# Designing a minibinder against a Gordonia DUF3263 protein

The target was a DUF3263 domain-containing protein from Gordonia, possibly just one domain of it.

Target sequence: MNDATELVAYAESWYRYGGGDPDDILVRFGLTEVAYFTRLREALSTDTTLDPAVRDAIDEVASRRIDAGPGHAMPA

The starting minibinder had 69 residues: MESEMELKFKIQKEVYREYRPEVKEVRAAILRLNDSEGSDEERKRAFRSRIYPIIESEIERRLAEAQAQ

Computed backbone of the complex, before any changes:
Amino acid sequence: MNDATELVAYAESWYRYGGGDPDDILVRFGLTEVAYFTRLREALSTDTTLDPAVRDAIDEVASRRIDAGPGHAMPA
Amino acid sequence: MESEMELKFKIQKEVYREYRPEVKEVRAAILRLNDSEGSDEERKRAFRSRIYPIIESEIERRLAEAQAQ
């Protein structure tokens, strides 16, 4: 399984909960929060396997996490 | 109850809180490697390997306990 598939699978699990804990993302993928969500949006743009509504919801979360910047986007 | 993920979310928050000093050290090490050397993936993996299996094991163990109730 390549990185893009793993990034998307993780997002499927966590998008309803704000997209994932920044520490969990760093430990799992070695990526900063912004780097992960940037790569996630790239992966979503070429993904054909997700339900479009889920893809759109994940993309919105990713956009919000990128716009908020590192360390401030994590809800409780 | 409908949410295995709701339980997992709760448990994950607890585990990361309990392991916060260790996680902060691993985070700092990874961020430093991301800044200072191009592709040092083996060192980054080594730092993550110190903590990720422990955290993952603990989350899975607590989740299994919660679901058995």
């Amino acid at each position: 399984m390549n990185d893009a598939t793993e990034l998307v699978a993780y997002a499927e699990s966590w998008y309803r909960y704000g997209g994932g804990d920044p520490d969990d993302i760093l430990v799992r993928f070695g990526l900063t929060e912004v780097a992960y969500f940037t790569r996630l949006r790239e992966a979503l743009s070429t993904d054909t396997t997700l339900d479009p509504a889920v893809r759109d919801a994940i993309d919105e979360v990713a956009s919000r996490r990128i716009d908020a910047g590192p360390g401030h986007a994590m809800p409780a | 109850m409908e949410s295995e993920m709701e339980l997992k979310f709760k448990i994950q928050k607890e585990v990361y809180r309990e392991y916060r000093p260790e996680v902060k050290e691993v985070r700092a090490a990874i961020l430093r490697l991301n800044d200072s050397e191009g592709s040092d993936e083996e060192r980054k993996r080594a730092f993550r390997s110190r903590i990720y299996p422990i955290i993952e094991s603990e989350i899975e163990r607590r989740l299994a306990e919660a679901q058995a109730q």

The target's site combined helical residues (Trp14, Asp23, Asp24, Leu26, Val27, Arg28, Phe29) with loop residues (Tyr17, Gly20, Asp21, Gly30). Two binder helices lay against it. All structures and outcomes here were computed, not measured.

Each mutant was built from and compared with the baseline, the best design up to that point. Edited positions always belong to the binder.

## 1. Positions 6, 16 and 34

Glu6 to Ile, Tyr16 to Val and Asn34 to Asp gave a poorer predicted binder, which could not be placed reliably. In helix 1, Tyr16 had rested against the target's Asp23 and Asp24, hydrogen-bonding to the latter. Valine cannot make that bond, though the other edits may share the blame.

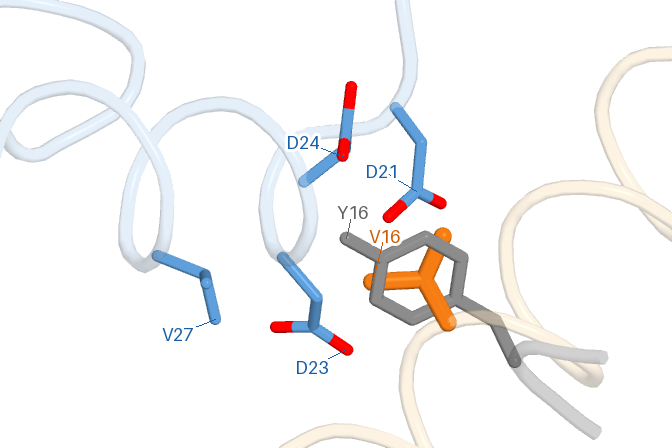
Tyr16 to Val near the target's Asp23 and Asp24, with the old side chain gray, the new one orange and target residues blue. Throughout, dashed lines are the polar contacts of just the one model drawn; the description keeps to bonds found in a majority of the models.

## 2. Position 34

Asn34 to Arg was predicted to be harmful, and the binding mode became uncertain. This helix 1 residue had made no lasting contact with the target, so the contacts did not explain the result.

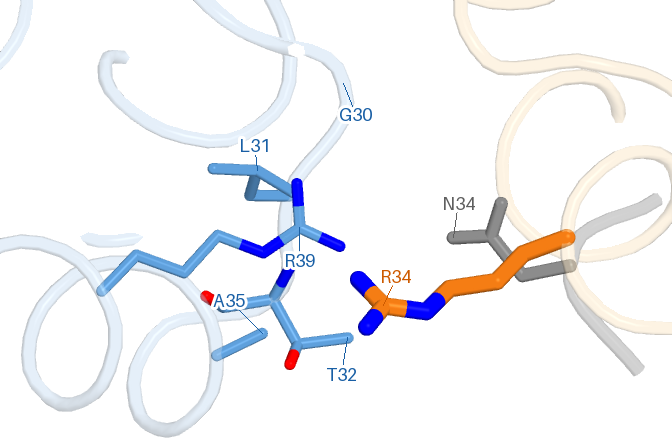
Asn34 to Arg, with the target's Thr32, Ala35 and Arg39.

## 3. Positions 41 and 52

With Glu41 to Gln and Tyr52 to Leu, the modelled interaction got stronger, and both edits entered the baseline. In helix 2, position 41 stayed clear of the target. Leu52 kept tyrosine's contacts with the target's Val27 and Arg28 but gave up a hydrogen bond to Arg28. Nonpolar contact apparently sufficed there.

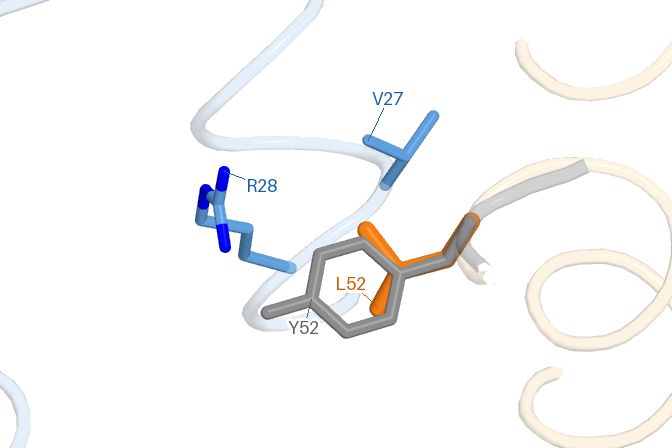
Tyr52 to Leu beside the target's Val27 and Arg28.

## 4. Positions 6 and 16

Glu6 to Ala with Tyr16 to Glu was predicted to be very damaging, leaving no dependable model of the complex. Glu6 had lain against the target's Tyr17, which alanine would struggle to reach. Glu16 would bring negative charge toward the target's Asp23 and Asp24, a plausible source of repulsion.

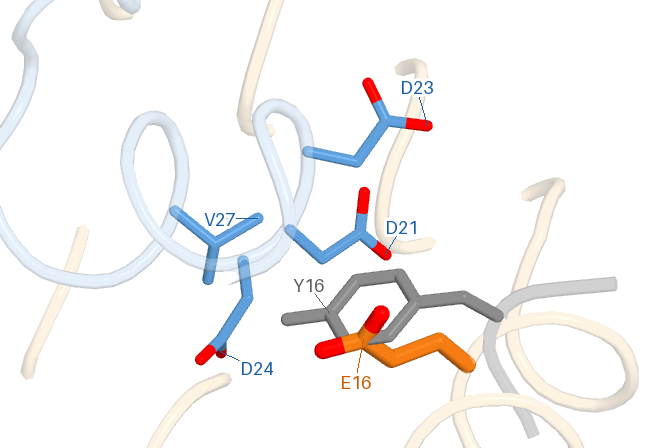
Tyr16 to Glu, with the target's Asp23, Asp24 and Val27.

## 5. Positions 6, 12 and 48

Glu6 to Phe, Gln12 to Glu and Arg48 to Lys made a much poorer predicted binder, with no trustworthy placement. Gln12, in helix 1, had touched the target's Trp14 and hydrogen-bonded to Asp24, which glutamate would probably repel. Arg48, in helix 2, had hydrogen-bonded to the target backbone at Val27 and Arg28. Lysine keeps the charge but lacks arginine's broad array of donors.

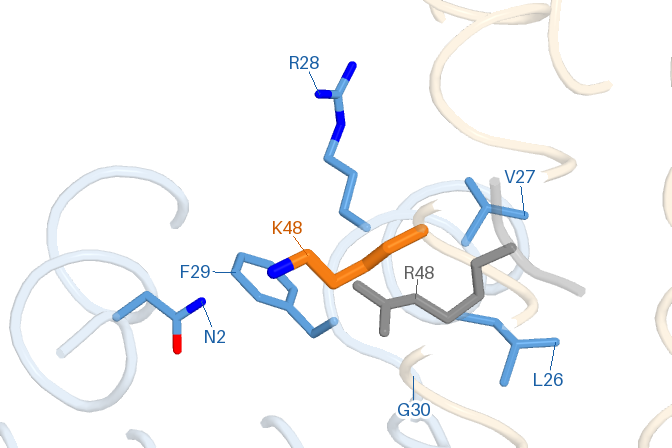
Arg48 to Lys, laid onto the earlier design's pose, with the target's Val27, Arg28 and Gly30.

## 6. Positions 5, 12 and 23

Met5 to Gly, Gln12 to Glu and Val23 to Ile were predicted to destabilize the complex greatly, and its arrangement was unresolved. Glycine removed a side chain that had covered the target's Ser13, Trp14 and Tyr17, while isoleucine added bulk beside its Asp23. Glu12 was again a suspect, though never tested alone.

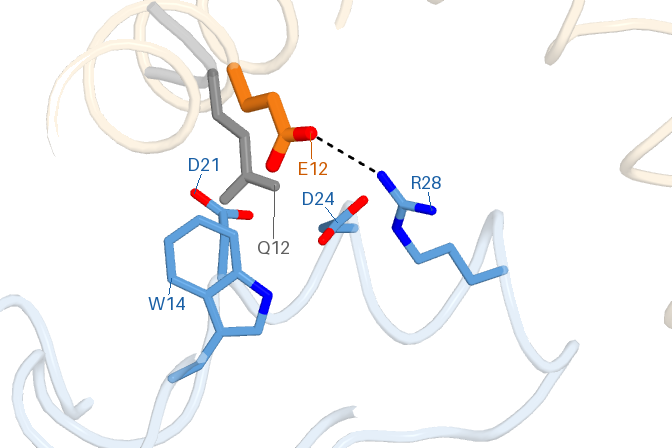
Gln12 to Glu, with the target's Trp14, Asp21 and Asp24.

## 7. Positions 12 and 56

After Gln12 to Phe and Glu56 to Asp, the modelled interaction got weaker. Phe12 still touched the target's Trp14 and Asp24, but without the hydrogen bond. Asp56, in helix 2, preserved the salt bridge to the target's Arg28. The bulky ring may have fitted poorly, although the shorter acid could also have contributed.

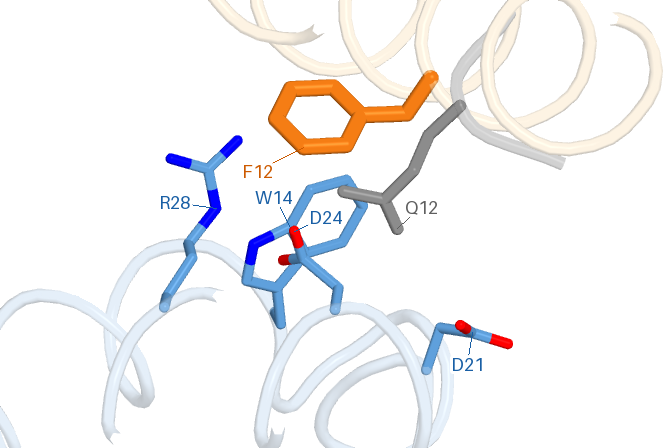
Gln12 to Phe near the target's Trp14 and Asp24.

## 8. Position 31

Leu31 to Lys was predicted to be helpful and was carried forward. This helix 1 leucine had only grazed the target's Thr32, and lysine made no persistent contact. Perhaps a charged side chain better suited an exposed position on the binder facing an acidic target.

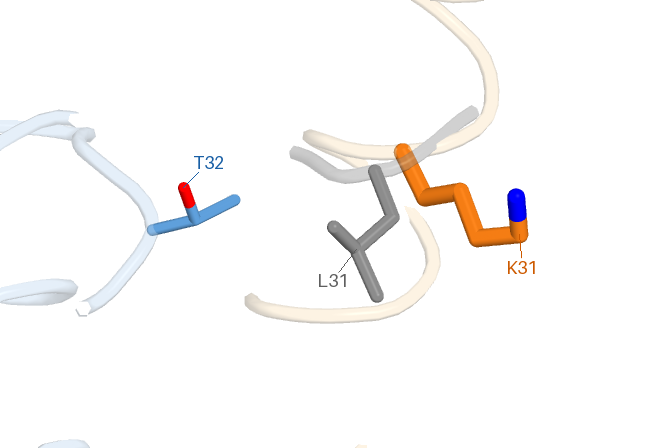
Leu31 to Lys, with the target's Thr32.

## 9. Positions 47 and 67

Phe47 to Ala and Gln67 to Leu produced a better predicted binder, which became the baseline. Neither helix 2 position engaged the target before or after, so the contacts offered no explanation.

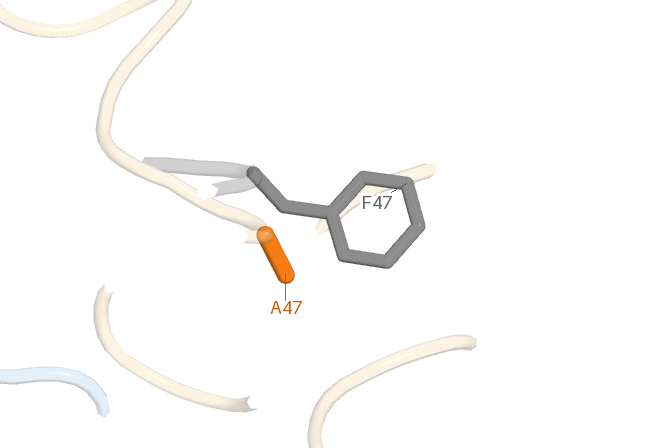
Phe47 to Ala, with no target residue close enough to draw.

## 10. Positions 8, 9 and 52

Lys8 to Phe, Phe9 to Leu and Leu52 to Ile were predicted to be very harmful. In helix 1, position 8 still met the target's Trp14, and position 9 its Trp14 and Tyr17. Ile52, however, touched the target's Val27 without reaching Arg28. The binder's Met5, Gln12 and Glu56 also lost contact with Ser13, Trp14 and Arg28, respectively, suggesting that both helices sat less snugly.

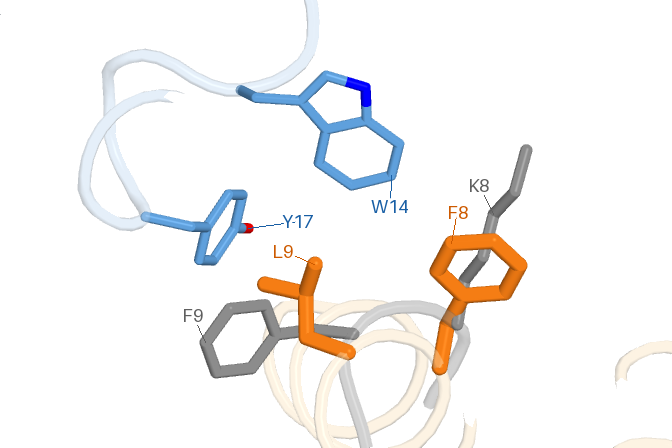
Phe9 to Leu and Lys8 to Phe beside the target's Trp14 and Tyr17.

## 11. Positions 9 and 12

The modelled interaction got much weaker with Phe9 to Leu and Gln12 to Phe. Both positions kept their neighbors, but the hydrogen bond to the target's Asp24 disappeared. The binder's Met5, Glu6 and Lys8 also drew away from Ser13, Tyr17 and Trp14, respectively. The new shapes may have unsettled the start of helix 1.

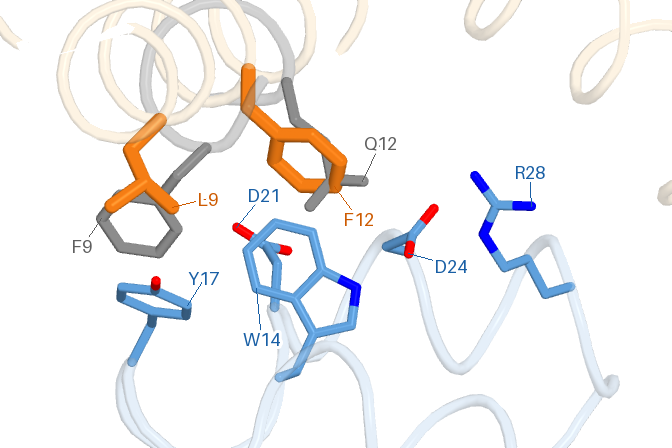
Gln12 to Phe and Phe9 to Leu, with the target's Trp14, Tyr17 and Asp24.

## 12. Positions 6, 48 and 52

Glu6 to Arg, Arg48 to Leu and Leu52 to Met were predicted to be damaging. Arg6 only brushed the target's Tyr17. Leu48 stayed against the target's Val27 and Gly30, but its side chain could not hydrogen-bond to the backbone. The target's Arg28 lost close contact with positions 52 and 56 and lay near the binder's like-charged Lys8. Any of these changes could have mattered.

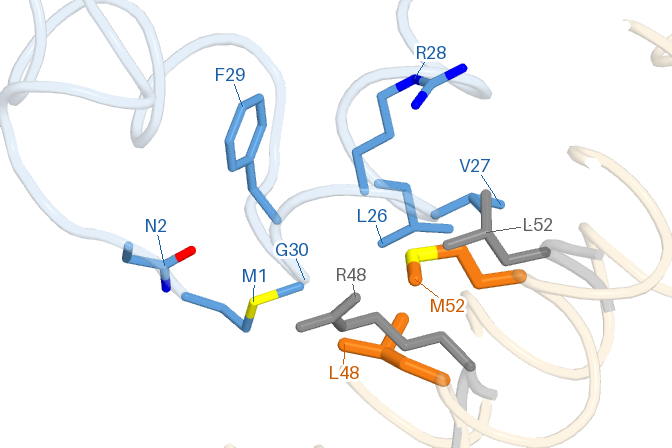
Arg48 to Leu and Leu52 to Met, with the target's Val27, Arg28 and Gly30.

## 13. Positions 12 and 26

Gln12 to His with Val26 to Trp was a far poorer predicted binder. His12 kept the target's Trp14 but lost Asp24 entirely. In helix 1, Trp26 gained a hydrogen bond to the backbone of the target's Leu26 and touched Val27. Meanwhile the binder's Arg48 lost its bond to Val27 and its contacts with Phe29 and Gly30, possibly displaced by the large indole.

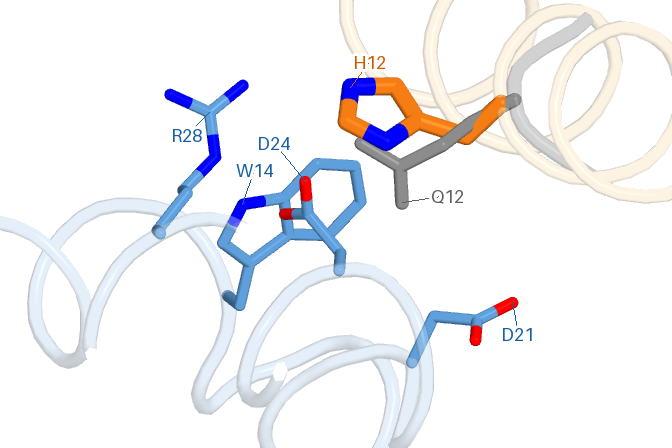
Gln12 to His, with the target's Trp14 and Asp24.

## 14. Positions 27 and 48

Arg27 to His and Arg48 to Trp were predicted to destabilize the complex severely, and no convincing pose emerged. Arg27, in helix 1, had touched the target's Leu26 and formed a salt bridge with Asp23. The shorter, mostly neutral histidine would hardly sustain that bridge, and tryptophan was unlikely to reproduce Arg48's backbone bonds.

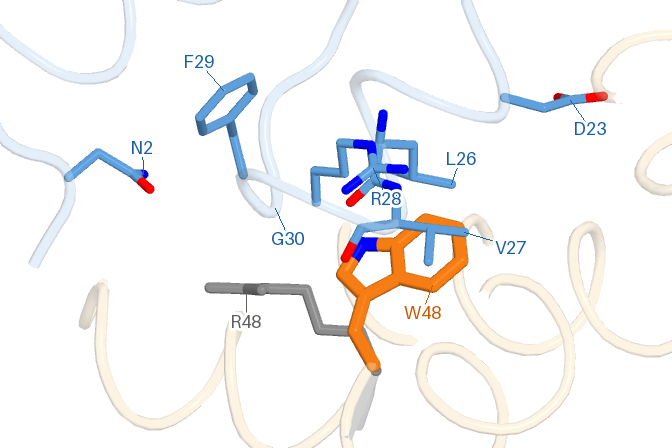
Arg48 to Trp, laid onto the earlier design's pose, with the target's Val27, Arg28 and Gly30.

## 15. Positions 12, 37 and 44

Gln12 to Ile, Glu37 to Gly and Lys44 to Gly were predicted to be advantageous, and all were kept. Ile12 retained the target's Trp14 and Asp24 and added Asp21. The hydrogen bond to Asp24 was therefore dispensable in this setting, as were two lost contacts: binder Phe9 with Tyr17 and binder Arg48 with Phe29. Compact isoleucine may have fitted where rings had not. The glycines, in a loop and helix 2, lay off the interface but could have contributed.

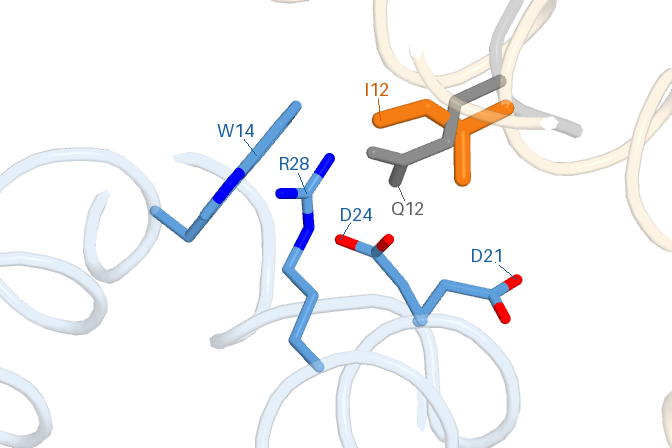
Gln12 to Ile among the target's Trp14, Asp21 and Asp24.

## 16. Positions 5 and 9

Met5 to Pro and Phe9 to Met were predicted to stabilize the complex and were adopted. Pro5 touched only the target's Tyr17, giving up Ser13 and Trp14. Met9 stayed against the target's Trp14 and exchanged Asp21 for Gly20. Proline often suits a helix's first turn, and unbranched methionine may have adapted to this surface better than leucine.

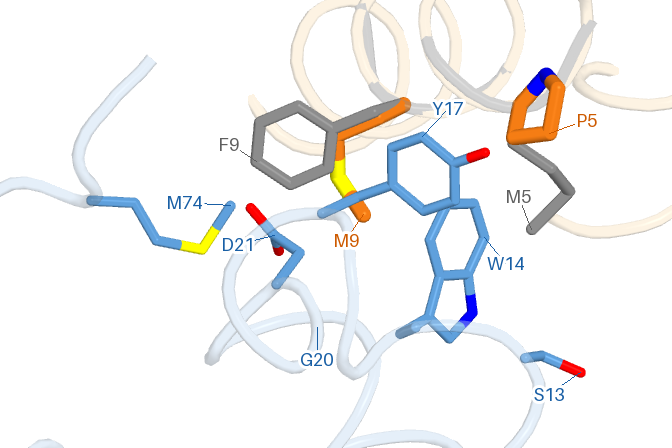
Phe9 to Met and Met5 to Pro, with the target's Trp14, Tyr17 and Gly20.

## What this target wants

Mutant 16 was the best design overall, a far better predicted binder than the start, with a confidently modelled interface.

Final sequence: MESEPELKMKIIKEVYREYRPEVKEVRAAIKRLNDSGGSDQERGRAARSRILPIIESEIERRLAEALAQ

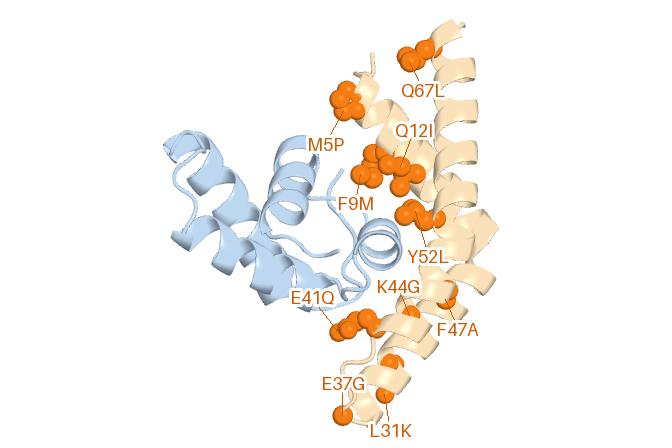
The final complex, with the target pale blue, the binder pale orange and side chains that differ from the start as orange spheres.

Because most edits came in groups, individual preferences remained inferences. Around the target's Trp14 and Tyr17, the predictions favored nonpolar Pro5, Met9 and Ile12, flanked by Glu6 and Lys8. At the acidic patch they favored positive charges and a hydrogen-bond donor: Lys13 for Asp21, Arg27 for Asp23 and Tyr16 for Asp24.

Against the target's Leu26 and Val27, the favored surface was aliphatic, built from Val26, Ile30, Ile51 and Leu52. Arg48 supplied hydrogen bonds to the target's backbone, and Glu56 paired with its Arg28.

The predictions disfavored designs with acids at binder positions 12 or 16, aromatic rings at 12 or 26, leucine at 9 or arginine at 34, as well as those replacing Tyr16, Arg27 or Arg48.